# Designing a minibinder against a DUF2267 domain-containing protein

Our target is a DUF2267 domain-containing protein: MQYDDFIGEVQQRAQLDSREAALSVSRATLTTLSERIDPGQAENLAAQLPDELARFLEDVDDAERFGHGEFVDRVGDREEIDGADAADAAFHARVVVDVLEEAVTGDALEDVKTQLPTDKGYEDLFEVAESDGSPA

The minibinder we start from is: MSRSERRRRRRRRRRRREANLTPSERRRYRRQERYKGQIAVSIARRKLAAGMSIAAILDYFSPEYWPIVLAALLA

Predicted starting complex, target first:
Amino acid sequence: MQYDDFIGEVQQRAQLDSREAALSVSRATLTTLSERIDPGQAENLAAQLPDELARFLEDVDDAERFGHGEFVDRVGDREEIDGADAADAAFHARVVVDVLEEAVTGDALEDVKTQLPTDKGYEDLFEVAESDGSPA
Amino acid sequence: MSRSERRRRRRRRRRRREANLTPSERRRYRRQERYKGQIAVSIARRKLAAGMSIAAILDYFSPEYWPIVLAALLA
């Protein structure tokens, strides 16, 4: 997936006012994801993304262990979306992860999913993968 | 300008945009709004379990979510 396509999908799905907002949301989510997952997993994802996005996953420090609530807090602090709240930040992160899932192939994102504990709330990051609203 | 006022302005902009959506886009928008309500409750419950006061928890959310969050935290 090309950079313009990724940002366009994030902007449309998250109903953001500008491409700059979509980039800021994407940066916030990918940066936070890189802090939570192992550096090797982050590098595998980055290898399948355009350079402008891949750089947010290339911070190769050791993984921090935090739950979905802290993930959302970090995204909210980083995304710089005027008037957004914690529910918005969680929704924005889920949109970025949905688009990321479409942008990468193979085991890269599946390996990430197995590292994120469901008993810490991380199912909320992946549960809206159904794009057609089934069984909506 | 207060945090609450910025959140009200953002909500008004979203509502104006909703009025211009196709029927299928509007259905997607409504599903997303239901999701935001559900996730607000989930996040609020985890913050309460971590020892945060109800007043501090409400500060994480726009006033439109306060009724559903309060109902969940007081139940």

Every structure and binding outcome here is a computed prediction, with no laboratory measurement behind it.

## 1. R46→G + K47→R

We begin in the binder's second helix with R46→G + K47→R, and the pair is predicted to bind far more weakly. In the starting design, R46 only grazes target G121, while K47 forms a salt bridge with target D73. The variant cannot be placed reliably on the target, so we have no new contacts to inspect. Glycine may loosen the helix, but we cannot separate the two edits here. The starting design remains the parent sequence, the one we build on.

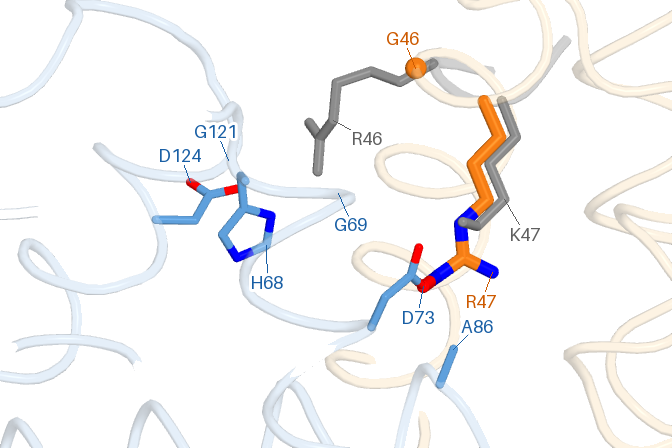
Binder edits R46→G + K47→R near target D73, G121 and D124, with old side chains gray, new ones orange and target residues blue. Each close-up shows one of several predicted models, with close polar atoms joined by dashes; some don't hold up in repeat predictions, and the text doesn't count them.

## 2. Y29→L + I43→V

Next comes Y29→L + I43→V, and computed binding goes down sharply. Binder Y29 rests against target Q15, and binder I43 against target V72. Both replacements are smaller and may leave those surfaces poorly covered, although without a dependable model of the new complex that is only a guess. We keep neither edit.

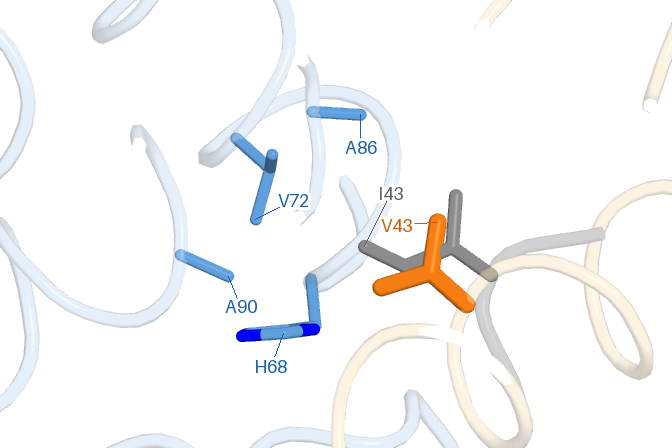
The binder's I43→V edit beside target H68, V72, A86 and A90.

## 3. Y29→D + I43→W

At the same positions, Y29→D + I43→W is predicted to diminish binding greatly. Again, no trustworthy arrangement emerges. Aspartate puts a short, charged group where a ring meets target Q15, and tryptophan may be too bulky beside target V72. Either could be responsible, and the parent sequence stands.

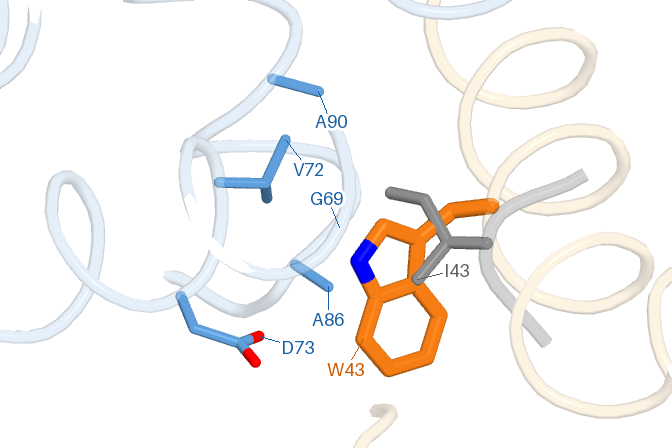
The binder's I43→W edit among target G69, V72, D73, A86 and A90.

## 4. R31→L

With R31→L, predicted binding is essentially unchanged. This arginine on the binder's second helix just brushes target S131, and leucine finds no lasting partner. Elsewhere, binder R46 settles against target G121 and pairs with target E123. Notice that contacts can appear in a model without any overall gain. The edit is not carried forward.

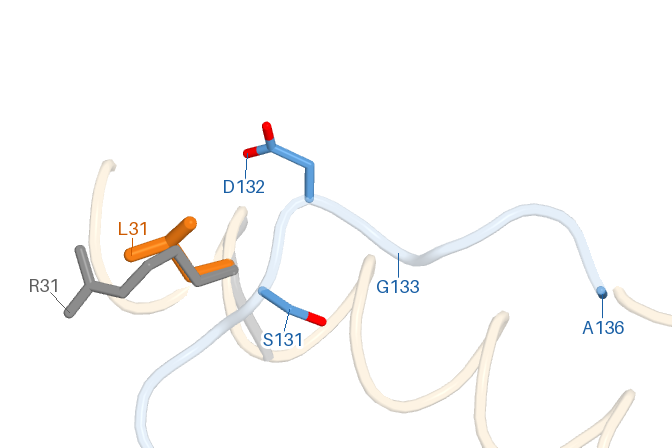
Binder R31→L with target S131, D132, G133 and A136.

## 5. R10→Y

Now we move to the first helix, where R10→Y is predicted to boost binding. The arginine lies against target G83 and A84 and makes a salt bridge with target D88. Tyrosine gives up that charge pair but still touches those residues, and it reaches target I81 as well. Meanwhile, binder R11 takes over the bridge to D88, binder R14 hydrogen-bonds to the backbone of target Q15, and binder R46 meets target G121.

A reasonable reading is that a flat ring suits this loop, whose glycine and alanine leave the backbone accessible, while a neighboring arginine looks after the charge. This variant becomes the parent sequence.

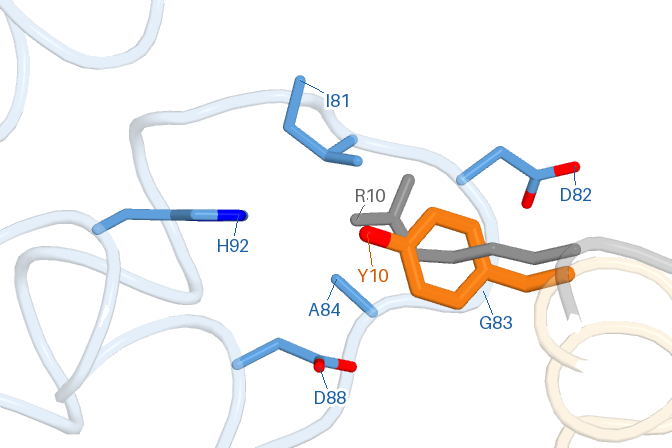
Binder R10→Y beside target I81, G83, A84 and D88.

## 6. Q32→N

Q32→N shortens a second-helix side chain by one methylene, and predicted binding is improved. Both amides hydrogen-bond to the backbone of target R13 and lean on target F91, so the local contacts do not explain the difference. The changes are around target Q15: binder E25 gains a backbone hydrogen bond to it, and binder R28 replaces binder Y29 against it. Perhaps the shorter amide lets the helix seat more comfortably. We carry N32 forward along with Y10.

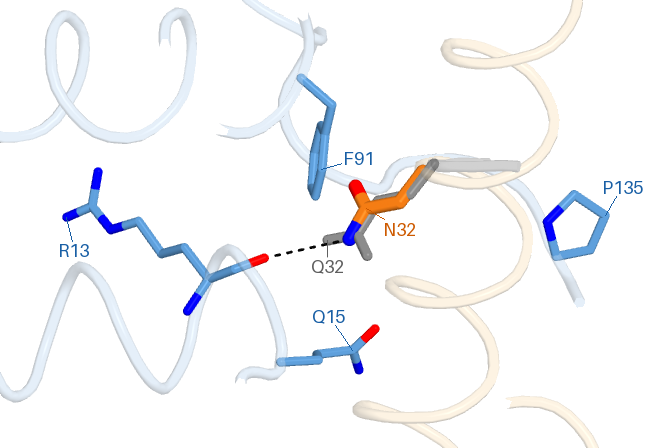
Binder Q32→N with target R13, Q15 and F91.

## 7. K47→R + Y60→Q

This step combines K47→R + Y60→Q, and predicted binding is weaker. Binder R47 keeps the salt bridge with target D73 and adds a hydrogen bond to the backbone of target G69. In the binder's third helix, Q60 preserves the backbone-to-backbone hydrogen bond with target A86 but loses the tyrosine's packing there. That loss might matter, though this pair cannot tell us which edit carries the cost. Both are set aside.

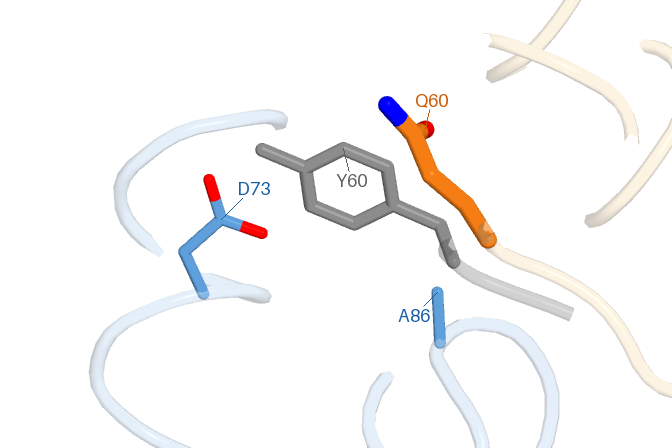
The binder's Y60→Q edit near target D73 and A86.

## 8. K47→R

What about K47→R alone? Computed binding goes down. As before, arginine holds target D73 and gains the hydrogen bond to the backbone of target G69, so the contacts offer no clear reason for the decline. We do learn that this edit is unfavorable by itself, which means we cannot pin the previous result on Y60→Q. The parent sequence keeps its lysine.

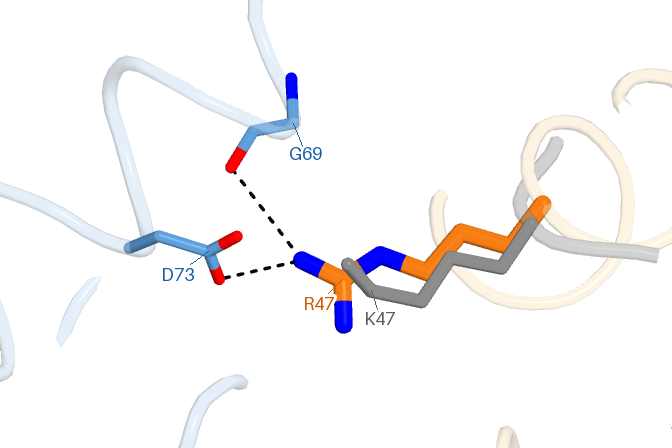
Binder K47→R beside target G69 and D73.

## 9. R3→K

Near the binder's amino terminus, R3→K leaves predicted binding about where it is. Neither side chain engages the target consistently, and the positive charge is conserved, so there is presumably little for the interface to notice. We stay with R3.

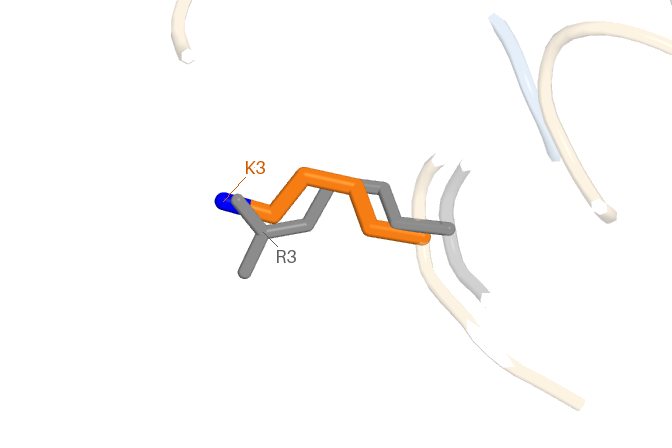
Binder R3→K, with no target residue near enough to show.

## 10. T22→P

T22→P, in the loop joining the binder's first two helices, makes no appreciable difference to computed binding. Neither residue has a stable contact with the target. Binder R17 does lose a hydrogen bond to the backbone of target Q15, and binder R28 comes away from target R13, apparently at little cost. The loop seems to tolerate proline's rigidity, but the edit is not adopted.

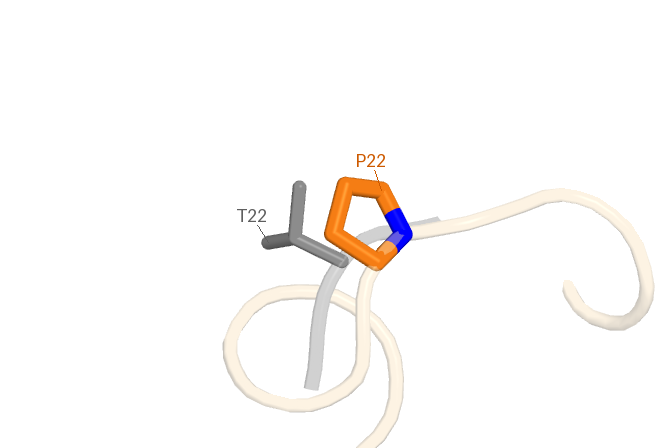
Binder T22→P, with no target residue within drawing range.

## 11. R31→G

We return to position 31 with R31→G, and predicted binding holds level. In this parent sequence the arginine skims target E130 and D132, while glycine makes no persistent contact. Nearby, binder R14 bonds to the backbone of target A14 and binder Y29 meets target Q15, but binder R28 comes close to the like charge of target R13. Since leucine and glycine are both tolerated, the side chain at 31 probably contributes little. The parent sequence is retained.

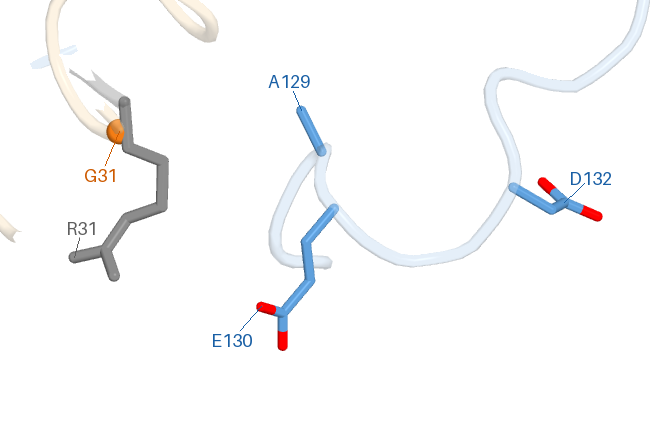
Binder R31→G near target A129, E130 and D132.

## 12. Y10→R

Y10→R restores the original residue, and the variant is predicted to bind more weakly. Arginine recovers its salt bridge with target D88 and still covers target G83 and A84, but the contact with target I81 disappears. Binder R14 and E25 also lose their hydrogen bonds to target Q15, and binder R28 leaves target R13. We have now seen this exchange in both directions, and it suggests that the ring's fit is worth more here than a charge pair. Y10 stays.

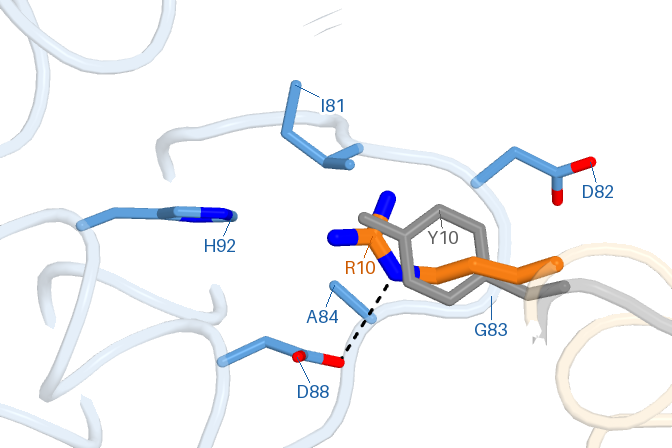
Binder Y10→R beside target I81, G83, A84 and D88.

## 13. N32→Y

With N32→Y, predicted binding is greatly reduced. The binder's asparagine sits against target F91 while bonding to the backbone of target R13, and the tyrosine variant yields no reliable bound structure. We can infer that a large ring is hard to accommodate where a small amide fits, though we cannot inspect the result directly. We keep N32.

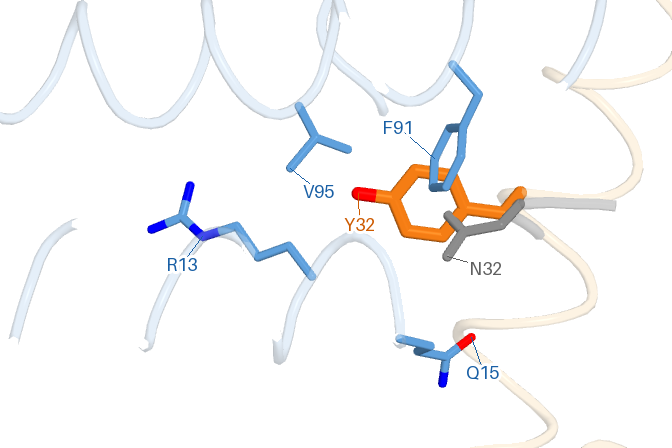
The binder's N32→Y variant laid onto the earlier design's pose, with target R13, Q15, F91 and V95.

## 14. R14→K

Back on the first helix, R14→K is predicted to diminish binding. Lysine keeps both the charge and the hydrogen bond to the backbone of target Q15. Further along the binder, however, E25 loses its backbone bond to Q15 and R28 withdraws from target R13 and Q15, while Y29 moves against Q15. Arginine's longer reach and broader tip may help organize this patch, although the contact at 14 itself does not show why. The parent sequence keeps R14.

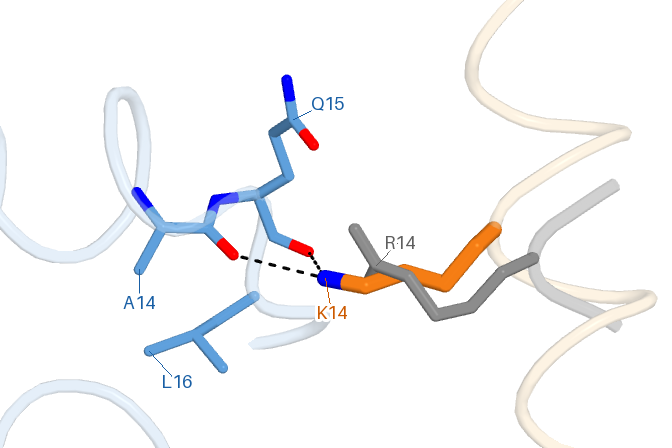
Binder R14→K with target A14, Q15 and L16.

## 15. E18→A + Y35→Q

The pair E18→A + Y35→Q is predicted to bind more tightly. Position 18, in the binder's first helix, has no regular target partner before or after. On the second helix, Y35 lies against target F91 and R94 and bonds to the backbone of target D124. Glutamine keeps the F91 contact and instead hydrogen-bonds to target R94 and E127.

Around it, binder I39 gains packing against F91 and R94, and binder R46 bonds to target H68. Binder K36 and I39 release target A87, and binder R17 loses its bond to the backbone of target Q15. An amide can both accept and donate hydrogen bonds, which plausibly suits a neighboring arginine and glutamate. Still, alanine could help by stabilizing its helix, so the credit belongs to the pair. Both edits enter the parent sequence.

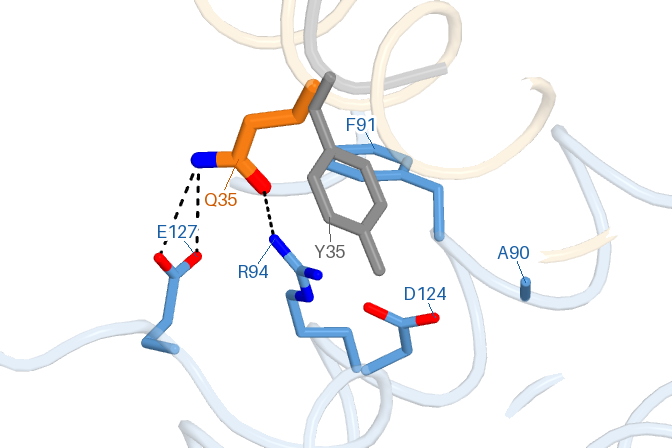
The binder's Y35→Q edit among target F91, R94, D124 and E127.

## 16. R27→L

After R27→L, computed binding is much the same. This second-helix arginine has only a glancing contact with A136 at the end of the target chain, and leucine has none that lasts. The position appears peripheral, and we leave it as it is.

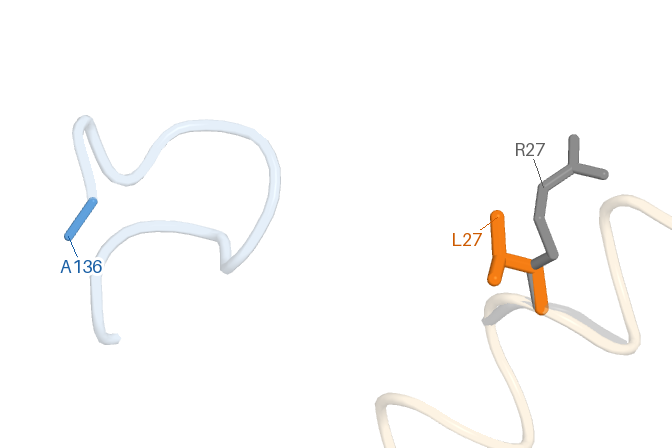
Binder R27→L near target A136.

## 17. R7→Y

R7→Y places a tyrosine one helical turn from binder Y10, and predicted binding is reduced. The arginine lies along target G83 and D85, whereas the ring hardly reaches G83. The binder also loses the salt bridge from R11 to target D88, along with hydrogen bonds from R14 and Y60 to the backbones of target Q15 and A86.

New contacts do form, between binder Y10 and target D88, binder Y60 and target D73, and binder S62 and target D85, but they evidently do not compensate. A flexible, positive side chain probably suits this acidic part of the loop better. R7 remains.

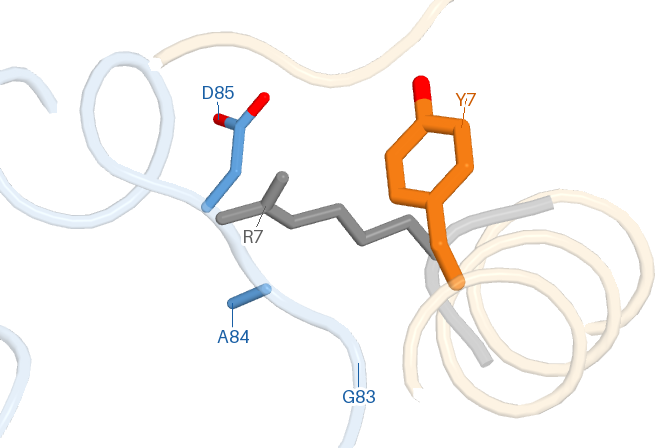
Binder R7→Y beside target G83, A84 and D85.

## 18. N32→Y

N32→Y comes up again, now alongside binder A18 and Q35, and predicted binding is far weaker. This time we have contacts to examine. Tyrosine still touches target F91 but forfeits asparagine's hydrogen bonds to target Q15 and the backbone of target R13. Binder R14, E25 and R28 all lose contacts with Q15 too.

Binder Y10 picks up target D88 and H92, and E25 bonds to target Q12, without making up the difference. The likely lesson is that bulk at 32 disrupts the polar network around target Q15. The parent sequence is unchanged.

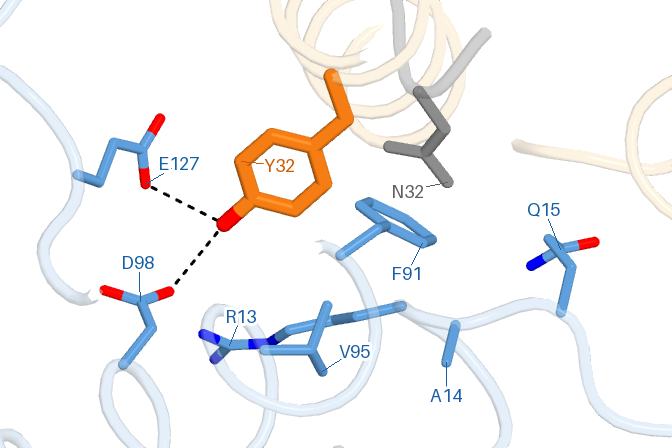
Binder N32→Y with target R13, Q15, F91 and V95.

## 19. N32→W + I43→T

With N32→W + I43→T, computed binding goes down steeply, and the variant has no convincing placement on the target. Tryptophan removes the amide that bonds to target R13 and Q15 beside target F91. Threonine puts a smaller, more polar group where binder I43 now rests on target H68. The tyrosine results make position 32 a natural suspect, but neither edit is isolated, and neither is kept.

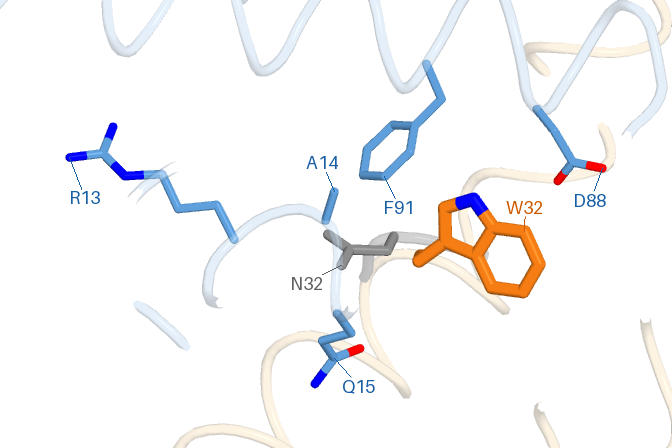
The binder's N32→W edit laid onto the earlier design's pose, with target R13, Q15, D88 and F91.

## The resulting design and what this target wants

The best design overall is the one from step 15: MSRSERRRRYRRRRRRRAANLTPSERRRYRRNERQKGQIAVSIARRKLAAGMSIAAILDYFSPEYWPIVLAALLA

It carries R10→Y + E18→A + Q32→N + Y35→Q and is predicted to bind far more tightly than the start, with a confidently modelled interface.

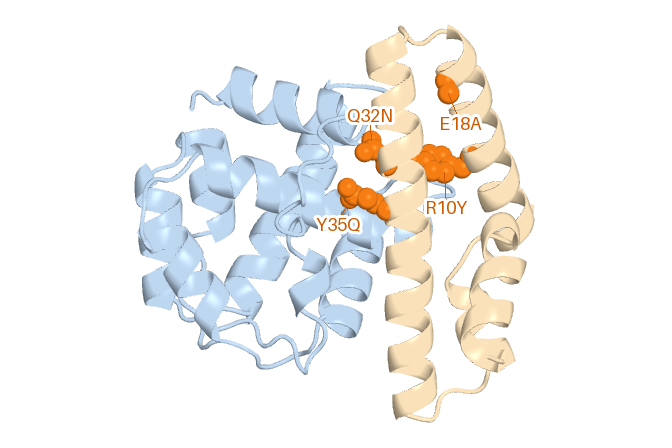
The whole final complex, with the target pale blue, the binder pale orange and the side chains that differ from the start as orange spheres.

So what do the predictions favor? Along the binder's first helix, they favor an aromatic ring surrounded by arginines. Y10 covers target I81, G83 and A84, with R7 alongside at target G83 and D85. Binder R6 pairs with target D82, R11 with target D88, and R13 and R17 with target D17, while binder R14 holds the backbone of target Q15.

Along the second helix, they favor compact amides around target F91. Binder N32 bonds to target R13 and Q15, and binder Q35, tested only together with A18, bonds to target R94 and E127. The binder's I39 and I43 supply nonpolar packing, and its K36, S42 and R46 engage target D88 or D124. Further on, binder Y60, F61, S62 and Y65 cover target D85 through A87 with rings and hydrogen bonds. These supporting roles come from the modelled contacts, since no step tests them singly.

The predictions argue most strongly against a large aromatic at binder position 32. They also disfavor tyrosine at 7, arginine at 10, and even the charge-preserving edits R14→K and K47→R. Paired edits involving 29, 43 or 46 call for caution, while the edits at 3, 22, 27 and 31 offer little either way. Above all, the predictions favor a binder that covers the target's loop with a ring at 10, meets its acidic residues with positive charge, and keeps a small amide at 32 within the network around target Q15.